Interviewer: How does a small helical binder cover a surface where greasy and aromatic side chains lie among charged ones? That is the problem posed by this DUF2913 family protein from Enterobacterales.

Target: MSQTITRKTGHFAWCALVALHLARREGLVQSDMQKNLFLIRWLATAKKQRRFDRDVTPDIDWLLQQGRTLGSRAKLPQKLDYLYRSCTGALHEQSDLFRLTYALESAKEAGFAYQLLSDKSWHRRHAVSPDTLSNTICLSKNALEQAFDTDGHQTAHLPVKIGGDIAALAELLTQCGWQLITTDNPPLYLLLTLINPSISAG

Starting binder: MSEFELLAAIIRYLKEIGSEYFGKGTAFANIFVFPGARLMRRIYRESGEKLTLEELFEAFEERLDEVFEDLFS

Folding the sequences together gives this model.
Amino acid sequence: MSQTITRKTGHFAWCALVALHLARREGLVQSDMQKNLFLIRWLATAKKQRRFDRDVTPDIDWLLQQGRTLGSRAKLPQKLDYLYRSCTGALHEQSDLFRLTYALESAKEAGFAYQLLSDKSWHRRHAVSPDTLSNTICLSKNALEQAFDTDGHQTAHLPVKIGGDIAALAELLTQCGWQLITTDNPPLYLLLTLINPSISAG
Amino acid sequence: MSEFELLAAIIRYLKEIGSEYFGKGTAFANIFVFPGARLMRRIYRESGEKLTLEELFEAFEERLDEVFEDLFS
């Protein structure tokens, strides 16, 4: 997937806000009720025409449900603004450890499992062919504890062993502000924060 | 329990709350984790940093209506 779910959803929210802006400039939409009705119609049309990636459909459905049940109290412009801003800027306020943990928990929804391994299990796992790690992310408990300071900032490269769809996982990690670095030793990779890194990639 | 495992539990909990409110598979549910975590940190600090994880979740749930109302104000 060349775009993350966050980018796709942010683009959708932007398009909706632009459409509302244009309708307001033409004098067609002024009150909160009129803004919500315009957006309900716009959202329903966008869904019917499949104008956006199918990954956006659950958010469209929730917004439509809100508009149809809450009427003028739905605050659809504010909900779309929140969605847009969150999809384009939410990660910088979180520690590196928080963003990594969030990425790994989110990877479960994409079909990846993660495992925290003891040092003994970690060393045994490195001798196994990449094919046996099918959609699995293995981390050393010790390396994880030592890669971050007490504020959750990364201070050392974090080794991981990964099998499965590496490209998909790398994209998810990037959207959470993490770079997946290849090594000469598959299935071994390194994780490096993209946000205010204190160590180099290489 | 390591710091990572604690954060994972918090994130799983917040994703569950977000999914229940916004629906599974929504970006709204996923991005809720960030303001949810911010509120949890505030509650924890206000308690003098003495709440157990269970007590923190209970305190957070008592304030959920405020959280959702504030998100879109």

Designer: By matching each patch to a suitable side chain. The structures and outcomes here come from prediction, and no binding has been measured. We change binder residues, and the partners they touch belong to the target. Each round is compared with the reference, the best design so far.

Interviewer: Take Ala8 to Asn and Arg12 to Asn, both at Glu105, Phe22 to Tyr at Trp62, and Thr26 to Leu at Pro58 and Asp59. Would the complex be more or less stable?

Designer: Much less stable, by prediction. No reliable pose emerges, so contacts cannot tell us why.

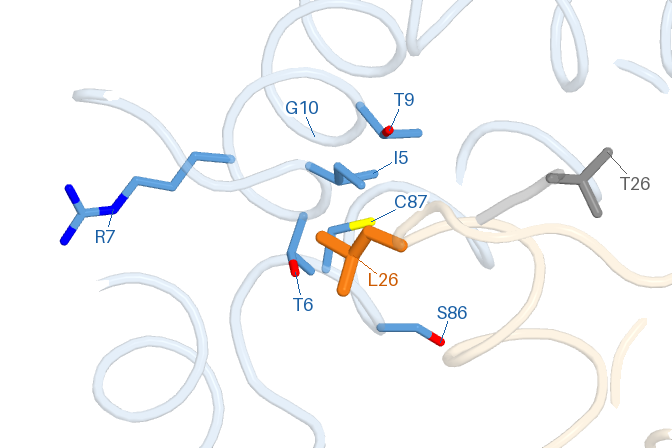
Thr26 to Leu, overlaid on the earlier pose near target Ile5, Thr6 and Thr9, with the old side chain gray, the new orange and target residues blue. Dashes in these pictures mark polar contacts in a single prediction; the text follows the consensus of the predictions, so the two can differ.

Interviewer: Consider Phe4 to Asn, among Leu97, Leu104 and Tyr114, and Lys15 to Tyr, at Ser106 and Glu109. Add Pro35 to Ala and Arg41 to Phe, which graze Tyr82 and Gln94 respectively. Worth it?

Designer: Probably not; predicted binding falls sharply. Asn4 reaches only Leu97 and Leu144, and Tyr15 cannot form lysine's salt bridge. Underfilling a greasy pocket and losing a charge pair could both hurt.

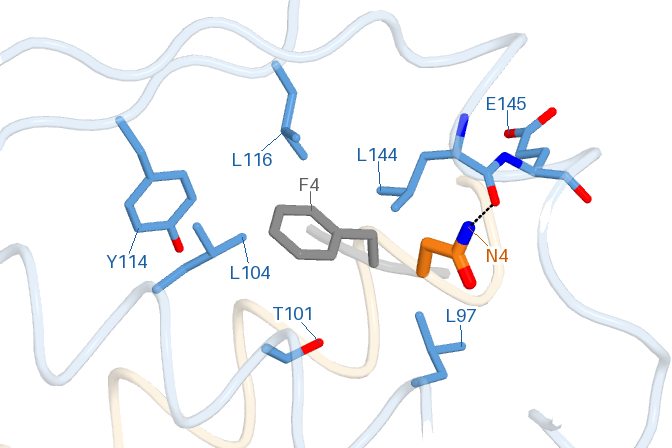
Phe4 to Asn among target Leu97, Leu104, Tyr114 and Leu144.

Interviewer: Next come Ser2 to Arg, barely reaching Glu145; Leu7 to Met, on Leu97, Phe98 and Thr101; Lys15 to Tyr again; and Phe72 to Tyr, on Trp62, Lys79 and Tyr82. Is binding enhanced?

Designer: No, greatly diminished in the prediction. Met7 keeps its partners, but Arg2 and Tyr15 find no lasting ones, and Tyr72 retains only Lys79. Lost aromatic packing and the missing salt bridge are plausible causes.

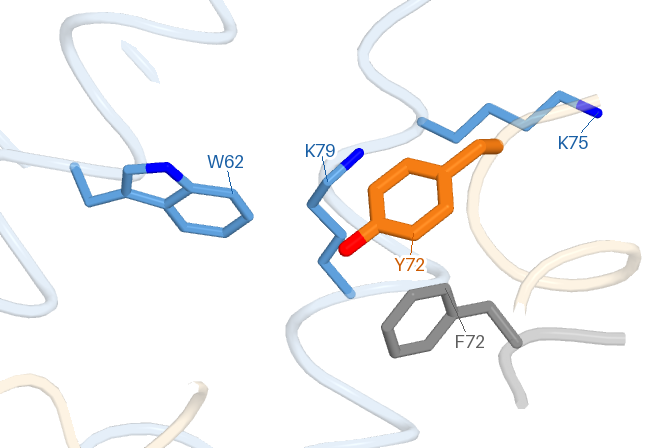
Phe72 to Tyr near target Trp62 and Lys79, with the old binder overlaid on the new pose.

Interviewer: Phe22 rests on Trp62, while Ala27 touches Thr9 and hydrogen-bonds through its backbone to Asp59. How does Phe22 to Val with Ala27 to Arg fare?

Designer: It is predicted to fare worse. Both keep their partners and Arg27 adds Ile5, but binder Tyr21 stops packing against Trp62. Perhaps the smaller valine supports that aromatic cluster poorly.

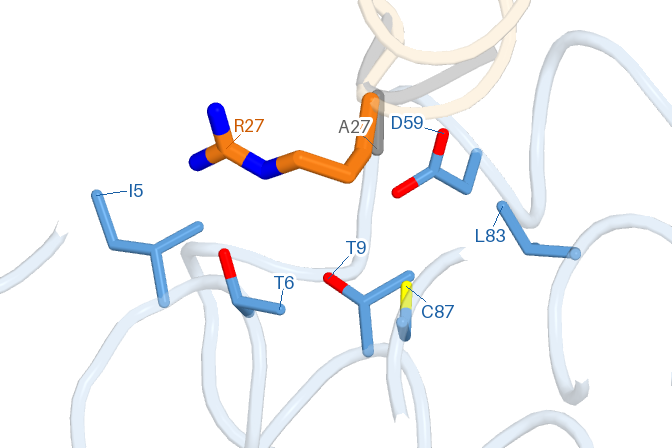
Ala27 to Arg near target Ile5, Thr9 and Asp59.

Interviewer: Suppose we combine Ala8 to Val at Glu105, Phe22 to Tyr at Trp62, Arg38 to Phe, where arginine pairs with Glu93, and Leu71 to Thr at Tyr82. More or less stable?

Designer: The modelled complex is far less stable. Val8 moves to Thr101, Phe38 trades the salt bridge for packing, and binder Phe72 leaves Trp62. Tyr22 and Thr71 keep their partners. No single cause stands out.

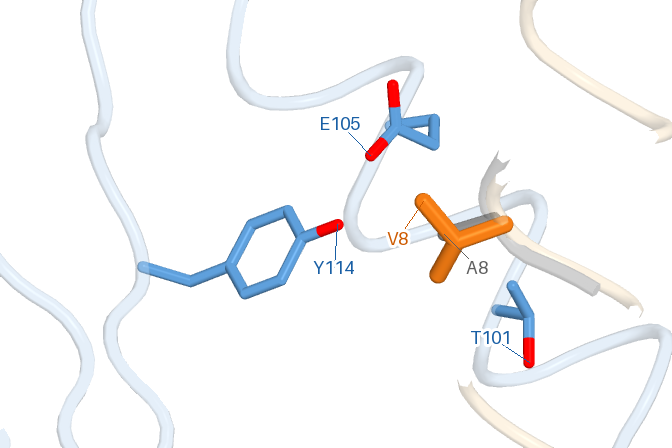
Ala8 to Val near target Thr101, Glu105 and Tyr114.

Interviewer: What about Glu3 to Arg, on Leu97, with Arg41 to Leu, which only brushes Gln94? Worth it?

Designer: Probably, yes. A gain in binding is predicted, and this becomes the reference. Arg3 keeps Leu97 and hydrogen-bonds to the backbone of Phe148 and Asp149, while Leu41 makes no lasting contact. A long, positive hydrogen-bond donor plausibly suits that acidic loop, though the two changes are not separated.

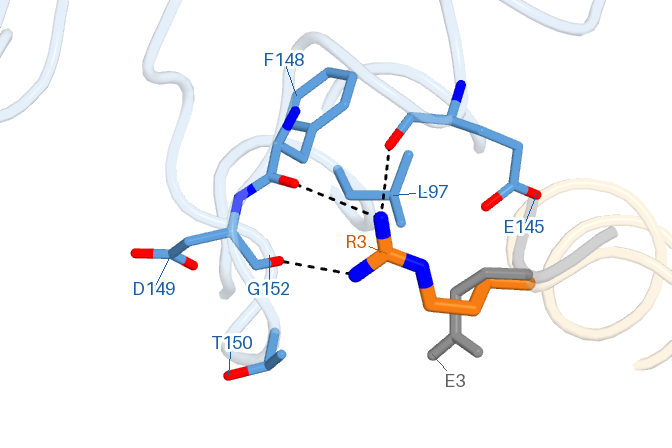
Glu3 to Arg near target Leu97, Phe148 and Asp149.

Interviewer: Glu5 lies against Leu116, and Phe72 against Trp62, Lys79 and Tyr82. Does Glu5 to Asp with Phe72 to Asp enhance binding?

Designer: No, predicted binding is diminished. The shorter Asp5 scarcely reaches Leu116. Asp72 touches Lys75 and forms a salt bridge with Lys79, which apparently does not repay the lost packing.

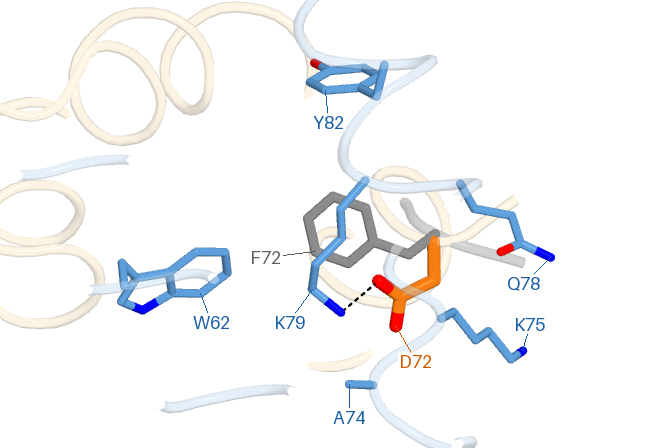
Phe72 to Asp near target Trp62, Lys75, Lys79 and Tyr82.

Interviewer: Try Thr26 to Tyr at Pro58 and Asp59; Phe28 to Trp, among Asp59, Trp62, Leu63 and Leu83; Pro35 to Ser beside Tyr82; and Ala37 to Trp on Phe98. How does that fare?

Designer: Worse, the prediction says. Ser35 hydrogen-bonds to Tyr82 and Trp37 to Gln94, but Tyr26 swings toward the target's Ser2 and Ile5. Trp28 loses Leu63 and the backbone bond to Asp59. The larger rings may unseat this turn.

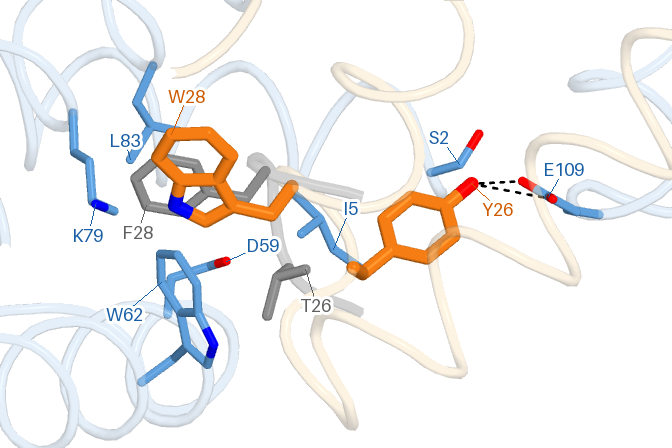
Phe28 to Trp and Thr26 to Tyr near target Ile5, Asp59, Trp62 and Leu83.

Interviewer: With Glu5 to Phe at Leu116, and Phe28 to Met in that same pocket, is the complex more or less stable?

Designer: Less stable, as computed. Phe5 finds no lasting partner. Met28 keeps the backbone bond and touches Tyr82, but loses Leu63 and Lys79. A flexible chain may fill the pocket less well than a flat ring.

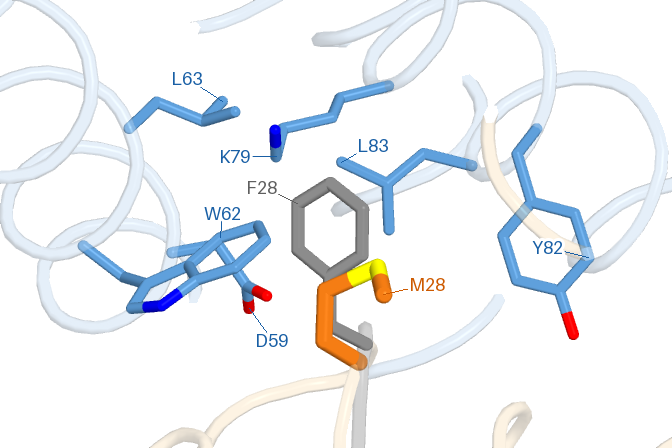
Phe28 to Met near target Asp59, Trp62, Leu63 and Leu83.

Interviewer: Phe34 sits among Ala90, Leu91, Gln94, Phe98 and Tyr102, and Phe72 by Trp62, Lys79 and Tyr82. Is Phe34 to Lys with Phe72 to Met worth it?

Designer: Probably not; expect a steep fall in binding. Lys34 pairs with Glu93 and keeps Gln94 but abandons the greasy patch, and Met72 loses Trp62. Again, a new salt bridge seems a poor trade for aromatic packing.

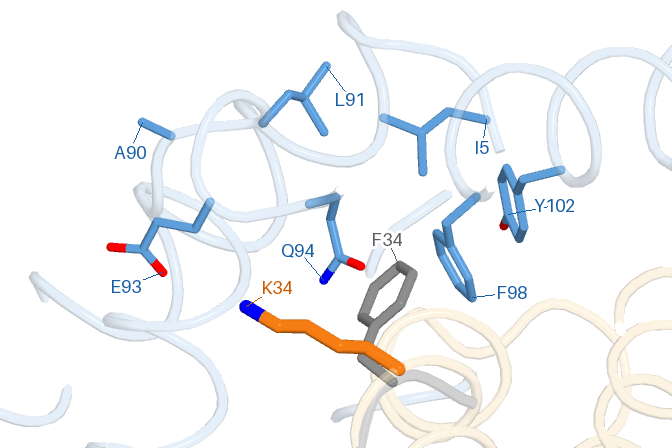
Phe34 to Lys near target Leu91, Glu93, Phe98 and Tyr102.

Interviewer: Is binding enhanced by Thr26 to Phe, at Pro58 and Asp59, with Phe28 to Tyr, in the pocket by Trp62 and Leu83?

Designer: No, it is predicted to be strongly diminished, with no dependable pose. Crowding the turn or burying a hydroxyl might be responsible, but there are no contacts to check.

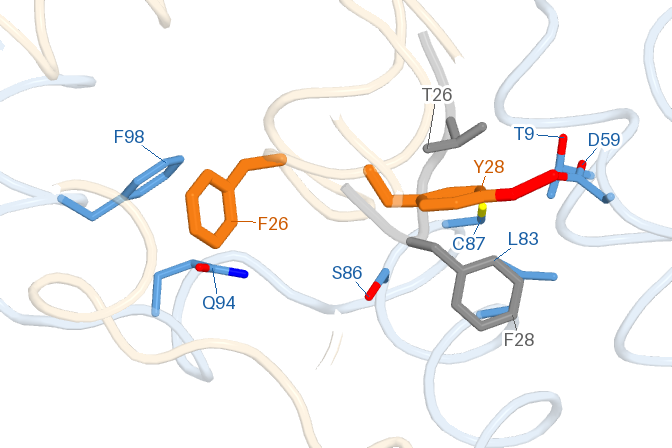
Phe28 to Tyr and Thr26 to Phe, with target Asp59, Leu83 and Phe98.

Interviewer: How does a subtler pair fare: Ser2 to Asn, just within reach of Glu145, and Thr26 to Val, at Pro58 and Asp59?

Designer: Far worse in the prediction. Asn2 settles against Glu145, but Val26 loses steady contact and the binder shifts. Valine is about threonine's size, so the missing hydroxyl may matter, although Asn2 could contribute.

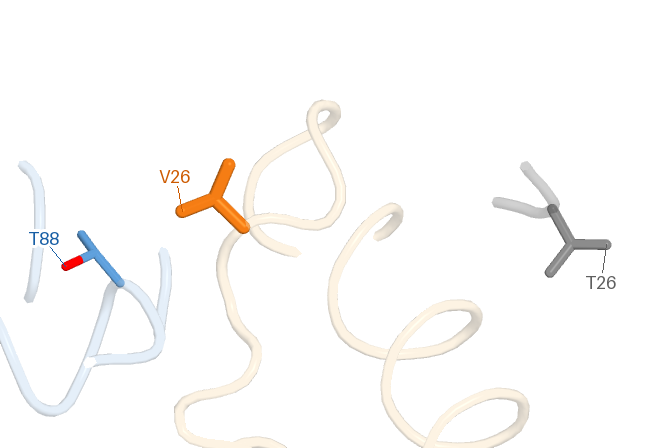
Thr26 to Val near target Thr88, with the old binder overlaid on the new pose.

Interviewer: Now Leu7 to Asn, on Leu97, Phe98 and Thr101; Asn30 to Leu, grazing Tyr102; Pro35 to Lys, grazing Tyr82; and Arg38 to Leu, which has no steady partner in the reference. More or less stable?

Designer: More stable, by prediction, and all four carry forward into the new reference. Leu30 packs against Thr6, Leu91 and Tyr102, Lys35 against Tyr82, and Leu38 against Glu93 and Gln94. Asn7 gives up Leu97. Extra packing from the binder's second helix probably helps, but no change earns credit alone.

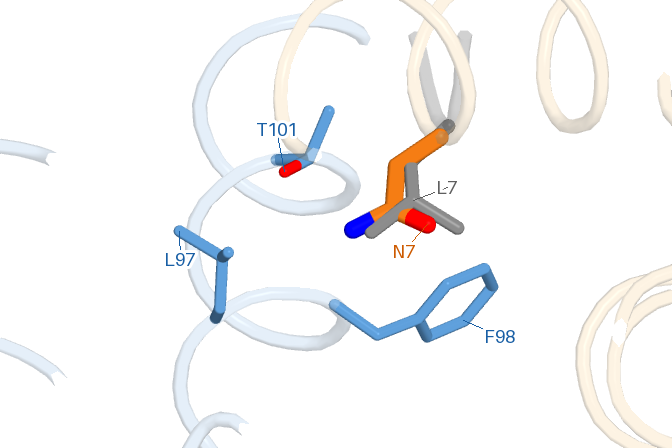
Leu7 to Asn near target Leu97, Phe98 and Thr101.

Interviewer: Glu49 has no steady target contact, and Leu71 leans on Tyr82. Is Glu49 to Asn with Leu71 to Met worthwhile?

Designer: Not for binding; little change is expected, so the reference stays. Asn49 also lacks a partner, and Met71 offers Tyr82 a similar greasy surface.

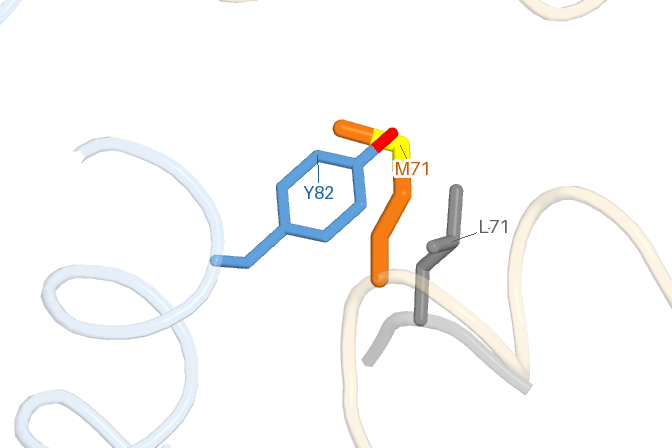
Leu71 to Met beside target Tyr82.

Interviewer: Take Thr26 to Tyr at Pro58 and Asp59, Ala27 to His at Thr9 and Asp59, Val33 to Tyr at Tyr102, and Ala37 to Ile at Phe98. Is binding enhanced?

Designer: No, predicted binding is much diminished, and the pose is uncertain. Every replacement is larger, so crowding is a possibility, though only a guess.

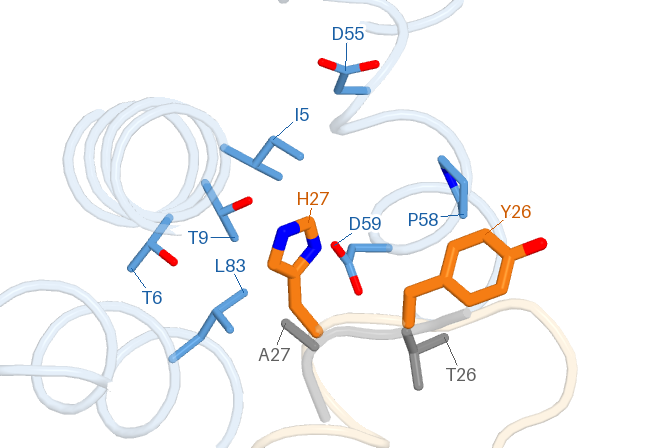
Ala27 to His and Thr26 to Tyr, with target Thr9, Pro58 and Asp59.

Interviewer: In the reference, Arg3 touches Leu97, pairs with Glu145 and bonds to the backbone of Asp149 and Thr150. Asn7 touches Phe98 and Thr101. How does Arg3 to Ile with Asn7 to Leu fare?

Designer: About equally, as predicted, so the reference stands. Ile3 keeps only Leu97, which Leu7 also regains. Added packing may offset the lost polar bonds, or neither may matter much.

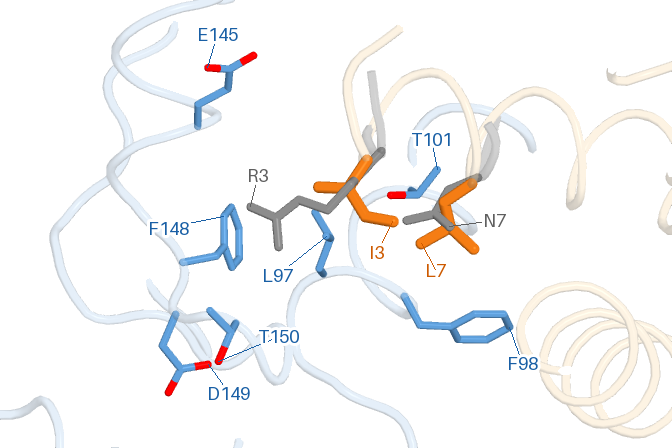
Arg3 to Ile and Asn7 to Leu near target Leu97, Phe98, Glu145 and Asp149.

Interviewer: Which design comes out best overall?

Designer: The one carrying Arg3, Asn7, Leu30, Lys35, Leu38 and Leu41. It is predicted to bind far better than the start, with a confidently modelled interface.

Final binder: MSRFELNAAIIRYLKEIGSEYFGKGTAFALIFVFKGALLMLRIYRESGEKLTLEELFEAFEERLDEVFEDLFS

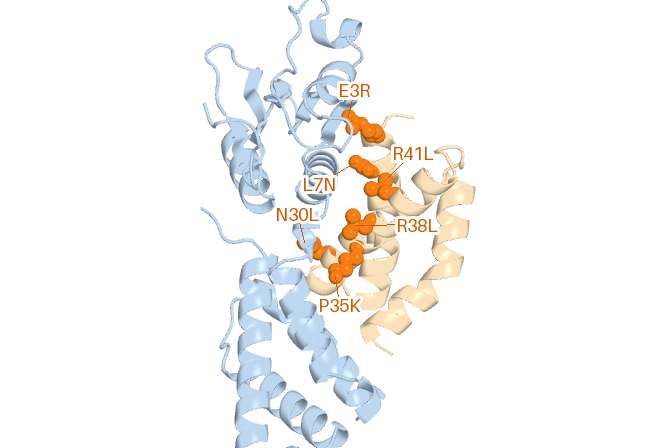
The final complex, with the target pale blue, the binder pale orange and side chains that differ from the start as orange spheres.

Interviewer: So what does this target want from a binder?

Designer: The predictions favor phenylalanines as anchors: Phe4 in the pocket by Leu104 and Tyr114, Phe28 between Trp62 and Leu83, Phe34 against Phe98 and Tyr102, and Phe22 and Phe72 at Trp62. They favor a positive side chain at binder position 15, facing Glu109, and added packing from positions 30, 35 and 38. Arg3 suits the acidic loop but seems replaceable when Leu7 returns, and position 71 accepts leucine or methionine.

They disfavor trading aromatic packing for salt bridges, and disturbing the binder's turn from Thr26 to Phe28. Every variant replacing Thr26 has weaker predicted binding. Since changes always come in groups, the support is firmer for these patterns than for any one residue.